# Antibody variants against a bacterial HIT domain-containing protein

This site on a bacterial HIT domain-containing protein mixes oily side chains with acidic and basic ones, spread over loops, a short helix and nearby strands. An antibody has to cover that uneven surface while compensating for the water it displaces from polar groups.

Target sequence: MEDCIFCRIIKREIPAEIEKETENLLVFKDRSPKAPIHLLLVPKTHYRDITVADGKVWEEIRQVSSKIAKEKNLKGFRLVHNAGEAAIVPHMHVHLLAEIKADREV

Starting antibody variable domains: VH: EVQLVQSGAEVKKPGASVKVSCKASGYTFSKYFIHWVRQAPGQGLEWIGGILWRFGVKVYRRKFQGRVTMTADTSTSTVYMELSSLRSEDTAVYYCARKNRRGALDVWGQGTLVTVSS VL: DVQVTQSPSSLSASVGDRVTITCRSSQSLTNKRGYNALSWYLHKPGKAPQLLIYEASNRASGVPDRFSGSGSGTDFTLTISSLQPEDFATYYCMQHSDLKLTFGQGTKVEIK

The predicted pose of the binder on its target:
Amino acid sequence: MEDCIFCRIIKREIPAEIEKETENLLVFKDRSPKAPIHLLLVPKTHYRDITVADGKVWEEIRQVSSKIAKEKNLKGFRLVHNAGEAAIVPHMHVHLLAEIKADREV
Amino acid sequence: EVQLVQSGAEVKKPGASVKVSCKASGYTFSKYFIHWVRQAPGQGLEWIGGILWRFGVKVYRRKFQGRVTMTADTSTSTVYMELSSLRSEDTAVYYCARKNRRGALDVWGQGTLVTVSS
Amino acid sequence: DVQVTQSPSSLSASVGDRVTITCRSSQSLTNKRGYNALSWYLHKPGKAPQLLIYEASNRASGVPDRFSGSGSGTDFTLTISSLQPEDFATYYCMQHSDLKLTFGQGTKVEIK
């Protein structure tokens, strides 16, 4: 938590372009987007990744993602979660990538 | 092999600026902090600041806030540190270093001597 | 900001000696999982610093086993069990418990 950049973004110690905030999540734009819309959905509680997070956190991420898709009238999107060593920051986060096509390689 | 290669030595007058480059190879540099550390003659190591480009995070030691700027060019895998309003006490060897996932500075550039003389 | 202080500032020793260097932090460097945000470096004039120990007690790759680190919380120690000619250098501890880094002032190990 102390040297975690996402924890500091949640505390507003590091600036971010915040898209949405709920009681348990902060959603902000990725500073190096890989798609025309690239958001990070981040639990305010520091879970390392999906393997240790409360299951209600995952369900809330699903619900908030769906709400964002509706509000932005997204025609398609991907949700990506990198766990363990696949993650750059060891604070659970889900990428929402939108304005992308089906031929985008996984 | 992970490497950090820095630009060559610089001689500057007081009040000028210097921009030192640090070219990374062998890894995806934007996904790790690159930190800058200097050593003035007869002094210890002094942290200046760091940049994690992937998330746009820059942190500076308070002493350098307002005089230091860190940027990156992803097309060349290069980080830059610019120090302005140079003084004689800024004469030092400047190092770039990668912070690994364990928080340690595991790979270092060879150092860049910056001399500020009137 | 977190401060770290090394002791001693310098010492004289002979090849074969056991050397200990301490690093004290103004705040605990131990995180909730028990990992210590403290590393040790060796620095010789004209060379880049070299990582020796990470997380207080783990040797970096290629570092001889005569180097060891210990400690937790605010008190940490680097030990060189049998000093070699190439070990005469200045040693630094560094904390990384937040995004800002802090080096100790250094300990110069000189030939007696």

HC and LC denote the antibody's heavy and light chains, each numbered sequentially. All structures and outcomes here come from computation, and none is an experimental measurement. Each variant is built on and compared with the incumbent, the best design so far.

## HC Y to H at position 32, LC L to E at position 99

Problem: How does the starting design respond to a histidine and a glutamate?

Solution: It ranks far lower. HC Y32 has no steady target contact, but LC L99 rests against target D3, I5 and R8. Placing an acid beside D3 and oily I5 may be costly, although the variant has no reliable pose and neither replacement is tested alone.

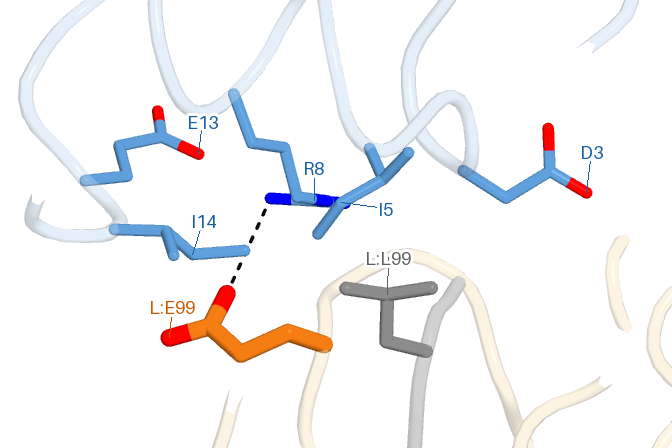
LC L to E at position 99, with the old side chain gray, the new one orange, and target D3, I5, R8, E13 and I14 blue. These views use one predicted model apiece and draw its polar contacts as dashes; the description keeps to bonds found in a majority of the models.

## HC R to T at position 54, LC D to S at position 98

Problem: What happens when two charged residues become small and neutral?

Solution: The modelled interaction gets weaker. HC R54 forms a salt bridge with target D30, hydrogen-bonds to the S32 backbone and leans on I88, while LC D98 only grazes the target. The new pose is uncertain, but threonine may be too short to fill arginine's place.

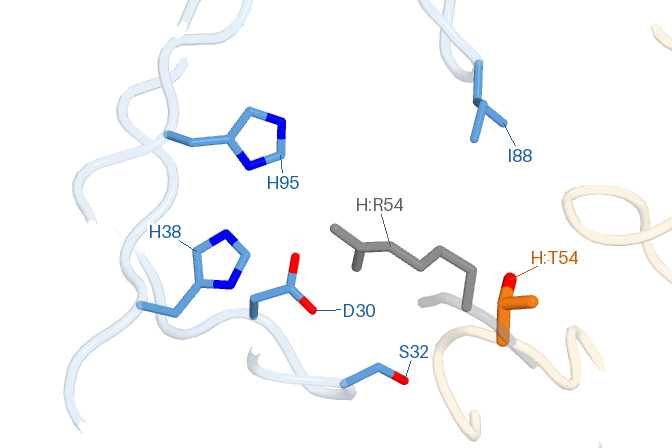
HC R to T at position 54, with target D30, S32 and I88.

## HC L to K at position 52

Problem: Can lysine stand in for leucine?

Solution: This variant ranks far lower. HC L52 only brushes target I5, yet replacing it leaves no dependable pose. A plausible reason is that lysine brings an unpaired charge into hydrophobic surroundings.

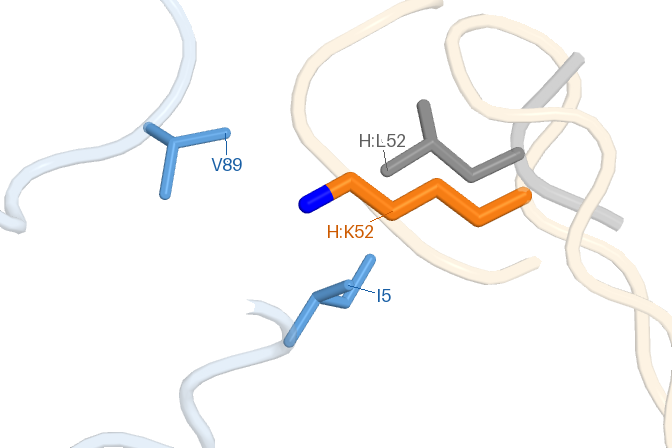
HC L to K at position 52, with target I5 and V89.

## HC F to Y at position 55

Problem: What difference does one hydroxyl make?

Solution: It weakens the modelled interaction. HC F55 nestles among target I5, F6, L40, I88 and V89. Tyrosine's placement is unresolved, but none of those side chains offers its hydroxyl a hydrogen bond, which may explain the loss.

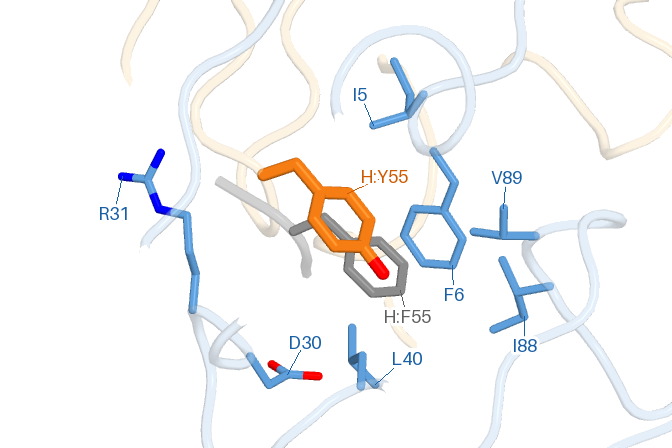
HC F to Y at position 55, with target I5, F6, L40, I88 and V89.

## HC K to N at position 31, LC H to S at position 96

Problem: How do two smaller polar residues fare?

Solution: The pair ranks lower. HC K31 lies against target I88, and LC H96 skims target D3. Asparagine may lack the carbon chain to cover I88, though the pose is uncertain and the two effects cannot be separated.

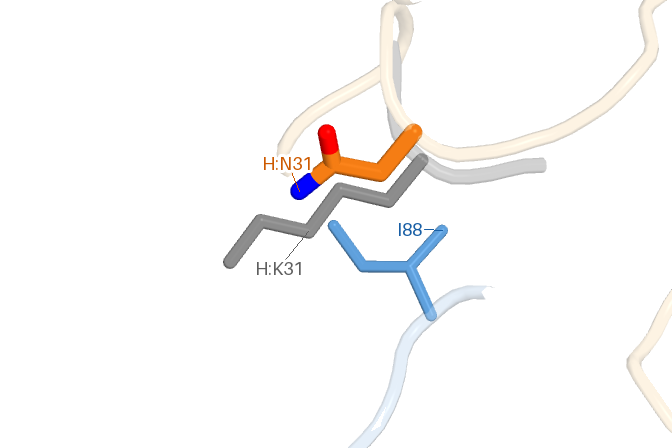
HC K to N at position 31, with target I88.

## HC R to Q at position 54, LC S to T at position 97

Problem: What follows from introducing glutamine and threonine together?

Solution: The modelled interaction is weaker. LC S97 has only glancing contact with target E2 and D3, so suspicion falls on disturbing the hold of HC R54 on target D30, S32 and I88. No trustworthy pose confirms this.

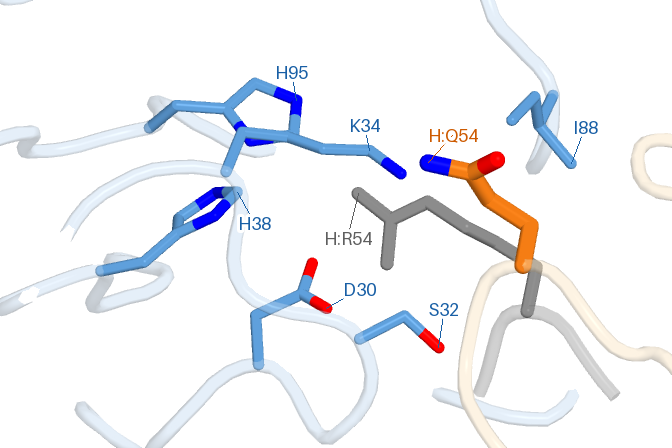
HC R to Q at position 54, with target D30, S32, K34 and I88.

## LC K to R at position 32, LC H to S at position 96

Problem: What does exchanging one base for another do alongside this serine?

Solution: The variant ranks higher and becomes the incumbent. LC K32 has no steady partner, whereas R32 forms a salt bridge with target E2 and lies against H46. LC S96 skims target D3 as histidine does, and LC D98 gains a salt bridge with target R8. Arginine's broad charged tip is the likelier contributor, but the gain belongs to the pair.

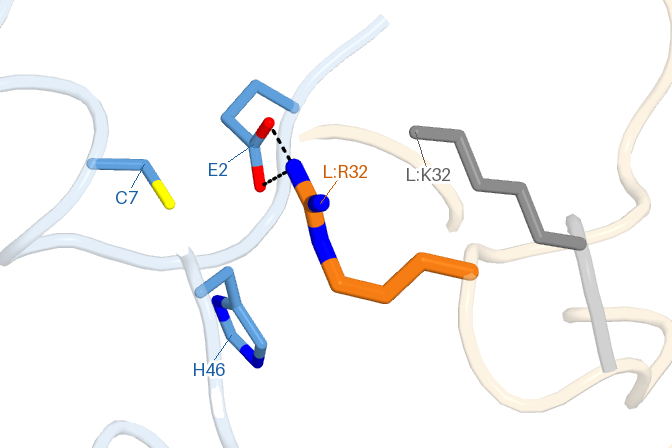
LC K to R at position 32, with target E2, C7 and H46.

## LC S to Y at position 97

Problem: Does an aromatic ring suit this position?

Solution: The ranking is about level, so the incumbent stays. LC S97 grazes target M1, E2 and D3, while Y97 covers M1 and E2 and makes a backbone-to-backbone hydrogen bond with D3. Elsewhere, HC K99 pairs with target D3 and LC R32 adds contacts with target E2, but LC V2 and D98 lose theirs with target M1. These shifts may cancel.

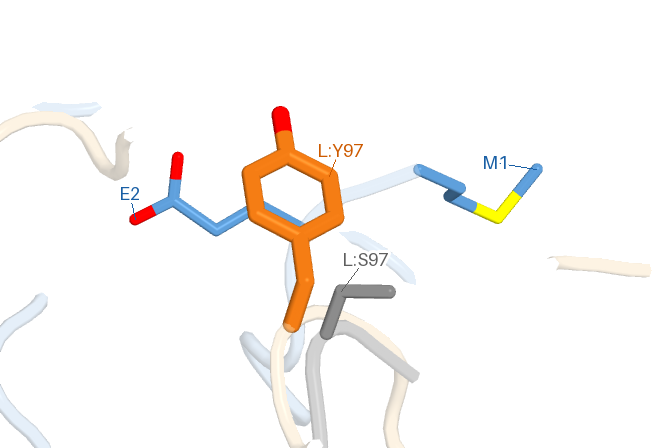
LC S to Y at position 97, with target M1 and E2.

## LC S to R at position 97

Problem: Does a positive charge suit this position?

Solution: The modelled interaction gets stronger, and the replacement is kept. In place of serine's light touches, LC R97 rests on target M1 and holds D3 by both a backbone hydrogen bond and a salt bridge. LC D98 and L99 gain hydrogen bonds to the backbone of target E2. Since tyrosine also reaches M1 and the D3 backbone, charge pairing may be the difference.

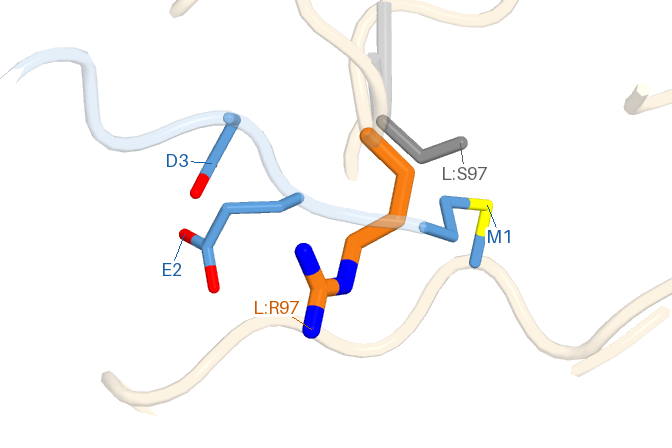
LC S to R at position 97, with target M1, E2 and D3.

## HC R to Y at position 101

Problem: How does tyrosine fare in the third HC binding loop?

Solution: It ranks far lower. In the incumbent, HC R101 only just reaches target I88, and the variant has no reliable pose. The contacts do not explain so large a drop.

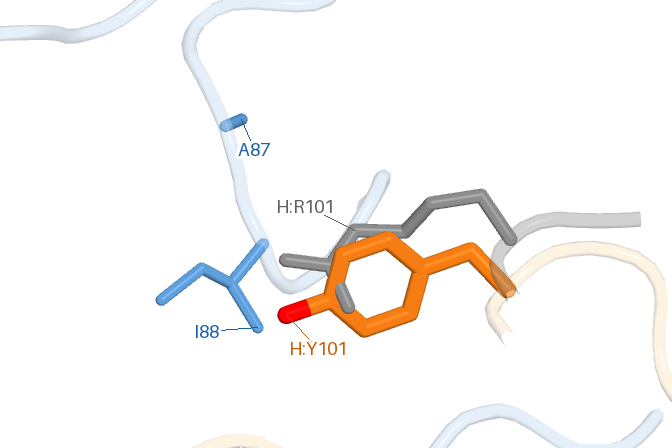
HC R to Y at position 101, with target A87 and I88.

## HC R to D at position 54, HC R to L at position 101

Problem: What if two arginines give way to aspartate and leucine?

Solution: The modelled interaction gets much weaker. HC R54 engages target D30, S32 and I88, despite sitting near positive K34. A short aspartate may lose that reach and repel D30. However, the pose is unresolved, and losing HC R101, which brushes target I88, could also matter.

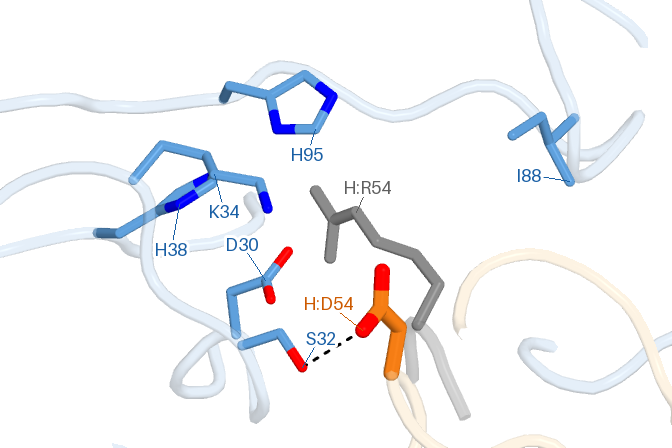
HC R to D at position 54, with target D30, S32, K34 and I88.

## HC F to V at position 29

Problem: What does a smaller hydrophobic residue do in the first HC binding loop?

Solution: The design ranks higher and takes over as incumbent. Neither residue steadily touches the target, but HC R101 settles back against target I88. The effect is presumably indirect, perhaps through loop shape.

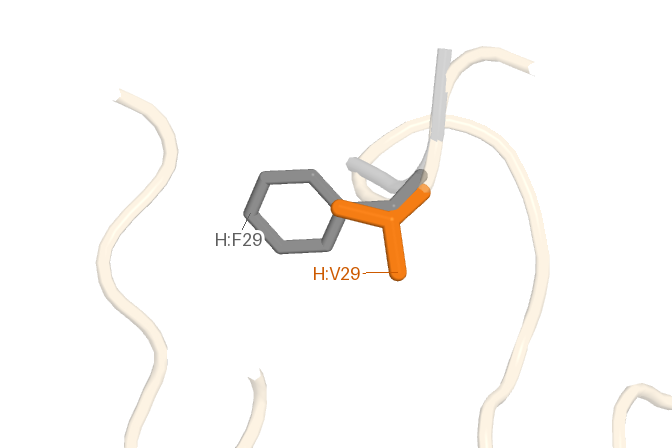
HC F to V at position 29, with no target residue close enough to draw.

## HC V to L at position 57, LC S to K at position 96

Problem: How does the interface respond to two longer side chains?

Solution: A much weaker modelled interaction results. HC V57 fits against target I5 and I14, and LC S96 skims target D3. Either longer residue might crowd the interface, but without a dependable pose the cause stays open.

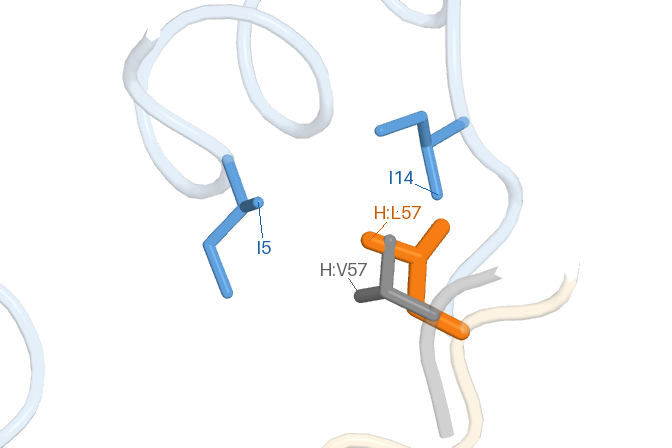
HC V to L at position 57, with target I5 and I14.

## HC F to W at position 33, HC R to Y at position 54

Problem: What comes of combining tryptophan and tyrosine?

Solution: The variant ranks higher, and both replacements carry forward. HC W33 keeps phenylalanine's contact with target I5. HC Y54 gives up arginine's bonds to target D30 and S32, retains I88, and lies along K34 while hydrogen-bonding to its backbone. HC L52 now meets target I88, and HC F55 adds target H93 and H95. Keeping bulk while removing a positive charge near K34 may help, though neither replacement is isolated.

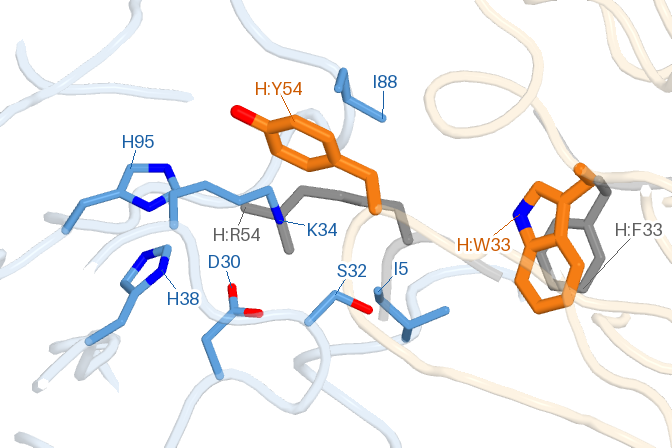
HC R to Y at position 54 and F to W at position 33, with target I5, D30, K34 and I88.

## LC R to H at position 32

Problem: Can histidine stand in for arginine?

Solution: The modelled interaction gets weaker, so arginine stays. LC R32 forms salt bridges with target E2 and D3 and rests against H46, whereas H32 merely grazes E2. Histidine is shorter and mostly neutral, which probably accounts for the loss.

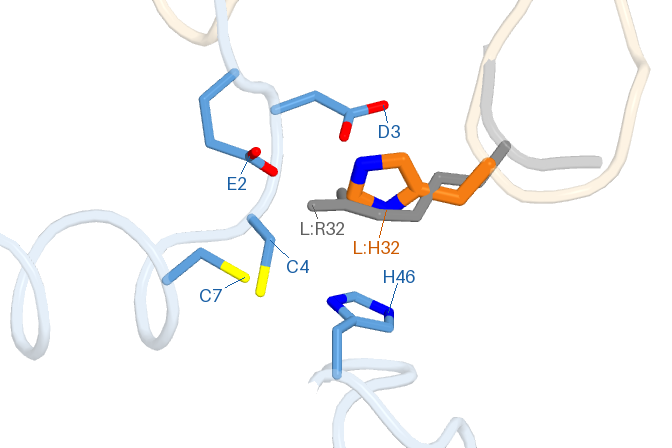
LC R to H at position 32, with target E2, D3 and H46.

## What the predictions favor

The best design overall ranks far higher than the start and has a confidently predicted interface. It carries HC V29, W33 and Y54 with LC R32, S96 and R97.

Final sequence: VH: EVQLVQSGAEVKKPGASVKVSCKASGYTVSKYWIHWVRQAPGQGLEWIGGILWYFGVKVYRRKFQGRVTMTADTSTSTVYMELSSLRSEDTAVYYCARKNRRGALDVWGQGTLVTVSS VL: DVQVTQSPSSLSASVGDRVTITCRSSQSLTNRRGYNALSWYLHKPGKAPQLLIYEASNRASGVPDRFSGSGSGTDFTLTISSLQPEDFATYYCMQSRDLKLTFGQGTKVEIK

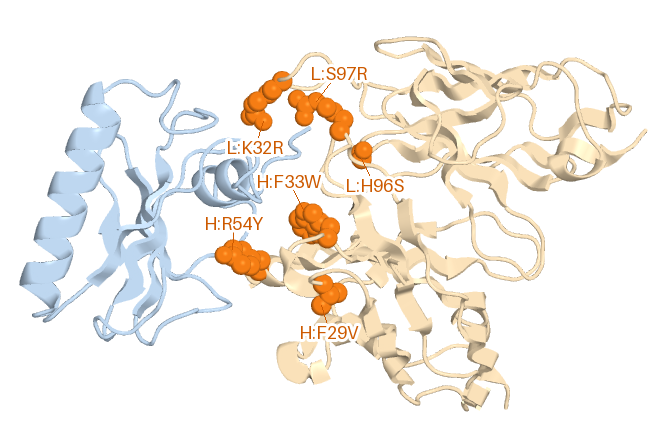
The whole final complex, with the target pale blue, the antibody pale orange and side chains that differ from the start as orange spheres.

The predictions favor hydrophobic cover for target I5 and I88. At its center is phenylalanine at HC 55, supported by leucine at HC 52, valine at HC 57 and an aromatic ring at HC 33. HC 54 appears to need a large side chain that reaches target I88, with tyrosine ranking best in the company of HC W33. HC K31 and R101 also flank I88, while HC W53 hydrogen-bonds to the backbone of target S32.

Opposite the target's acidic E2 and D3, the predictions favor arginines at LC 32 and 97, with LC D98 pairing with target R8 and LC L99 against target I5.

They disfavor lysine at HC 52, tyrosine at HC 55 or 101, and histidine at LC 32. Paired replacements also caution, less firmly, against acids at HC 54 or LC 99. Overall, this target is predicted to prefer a snug nonpolar center with long, complementary charged side chains beside it.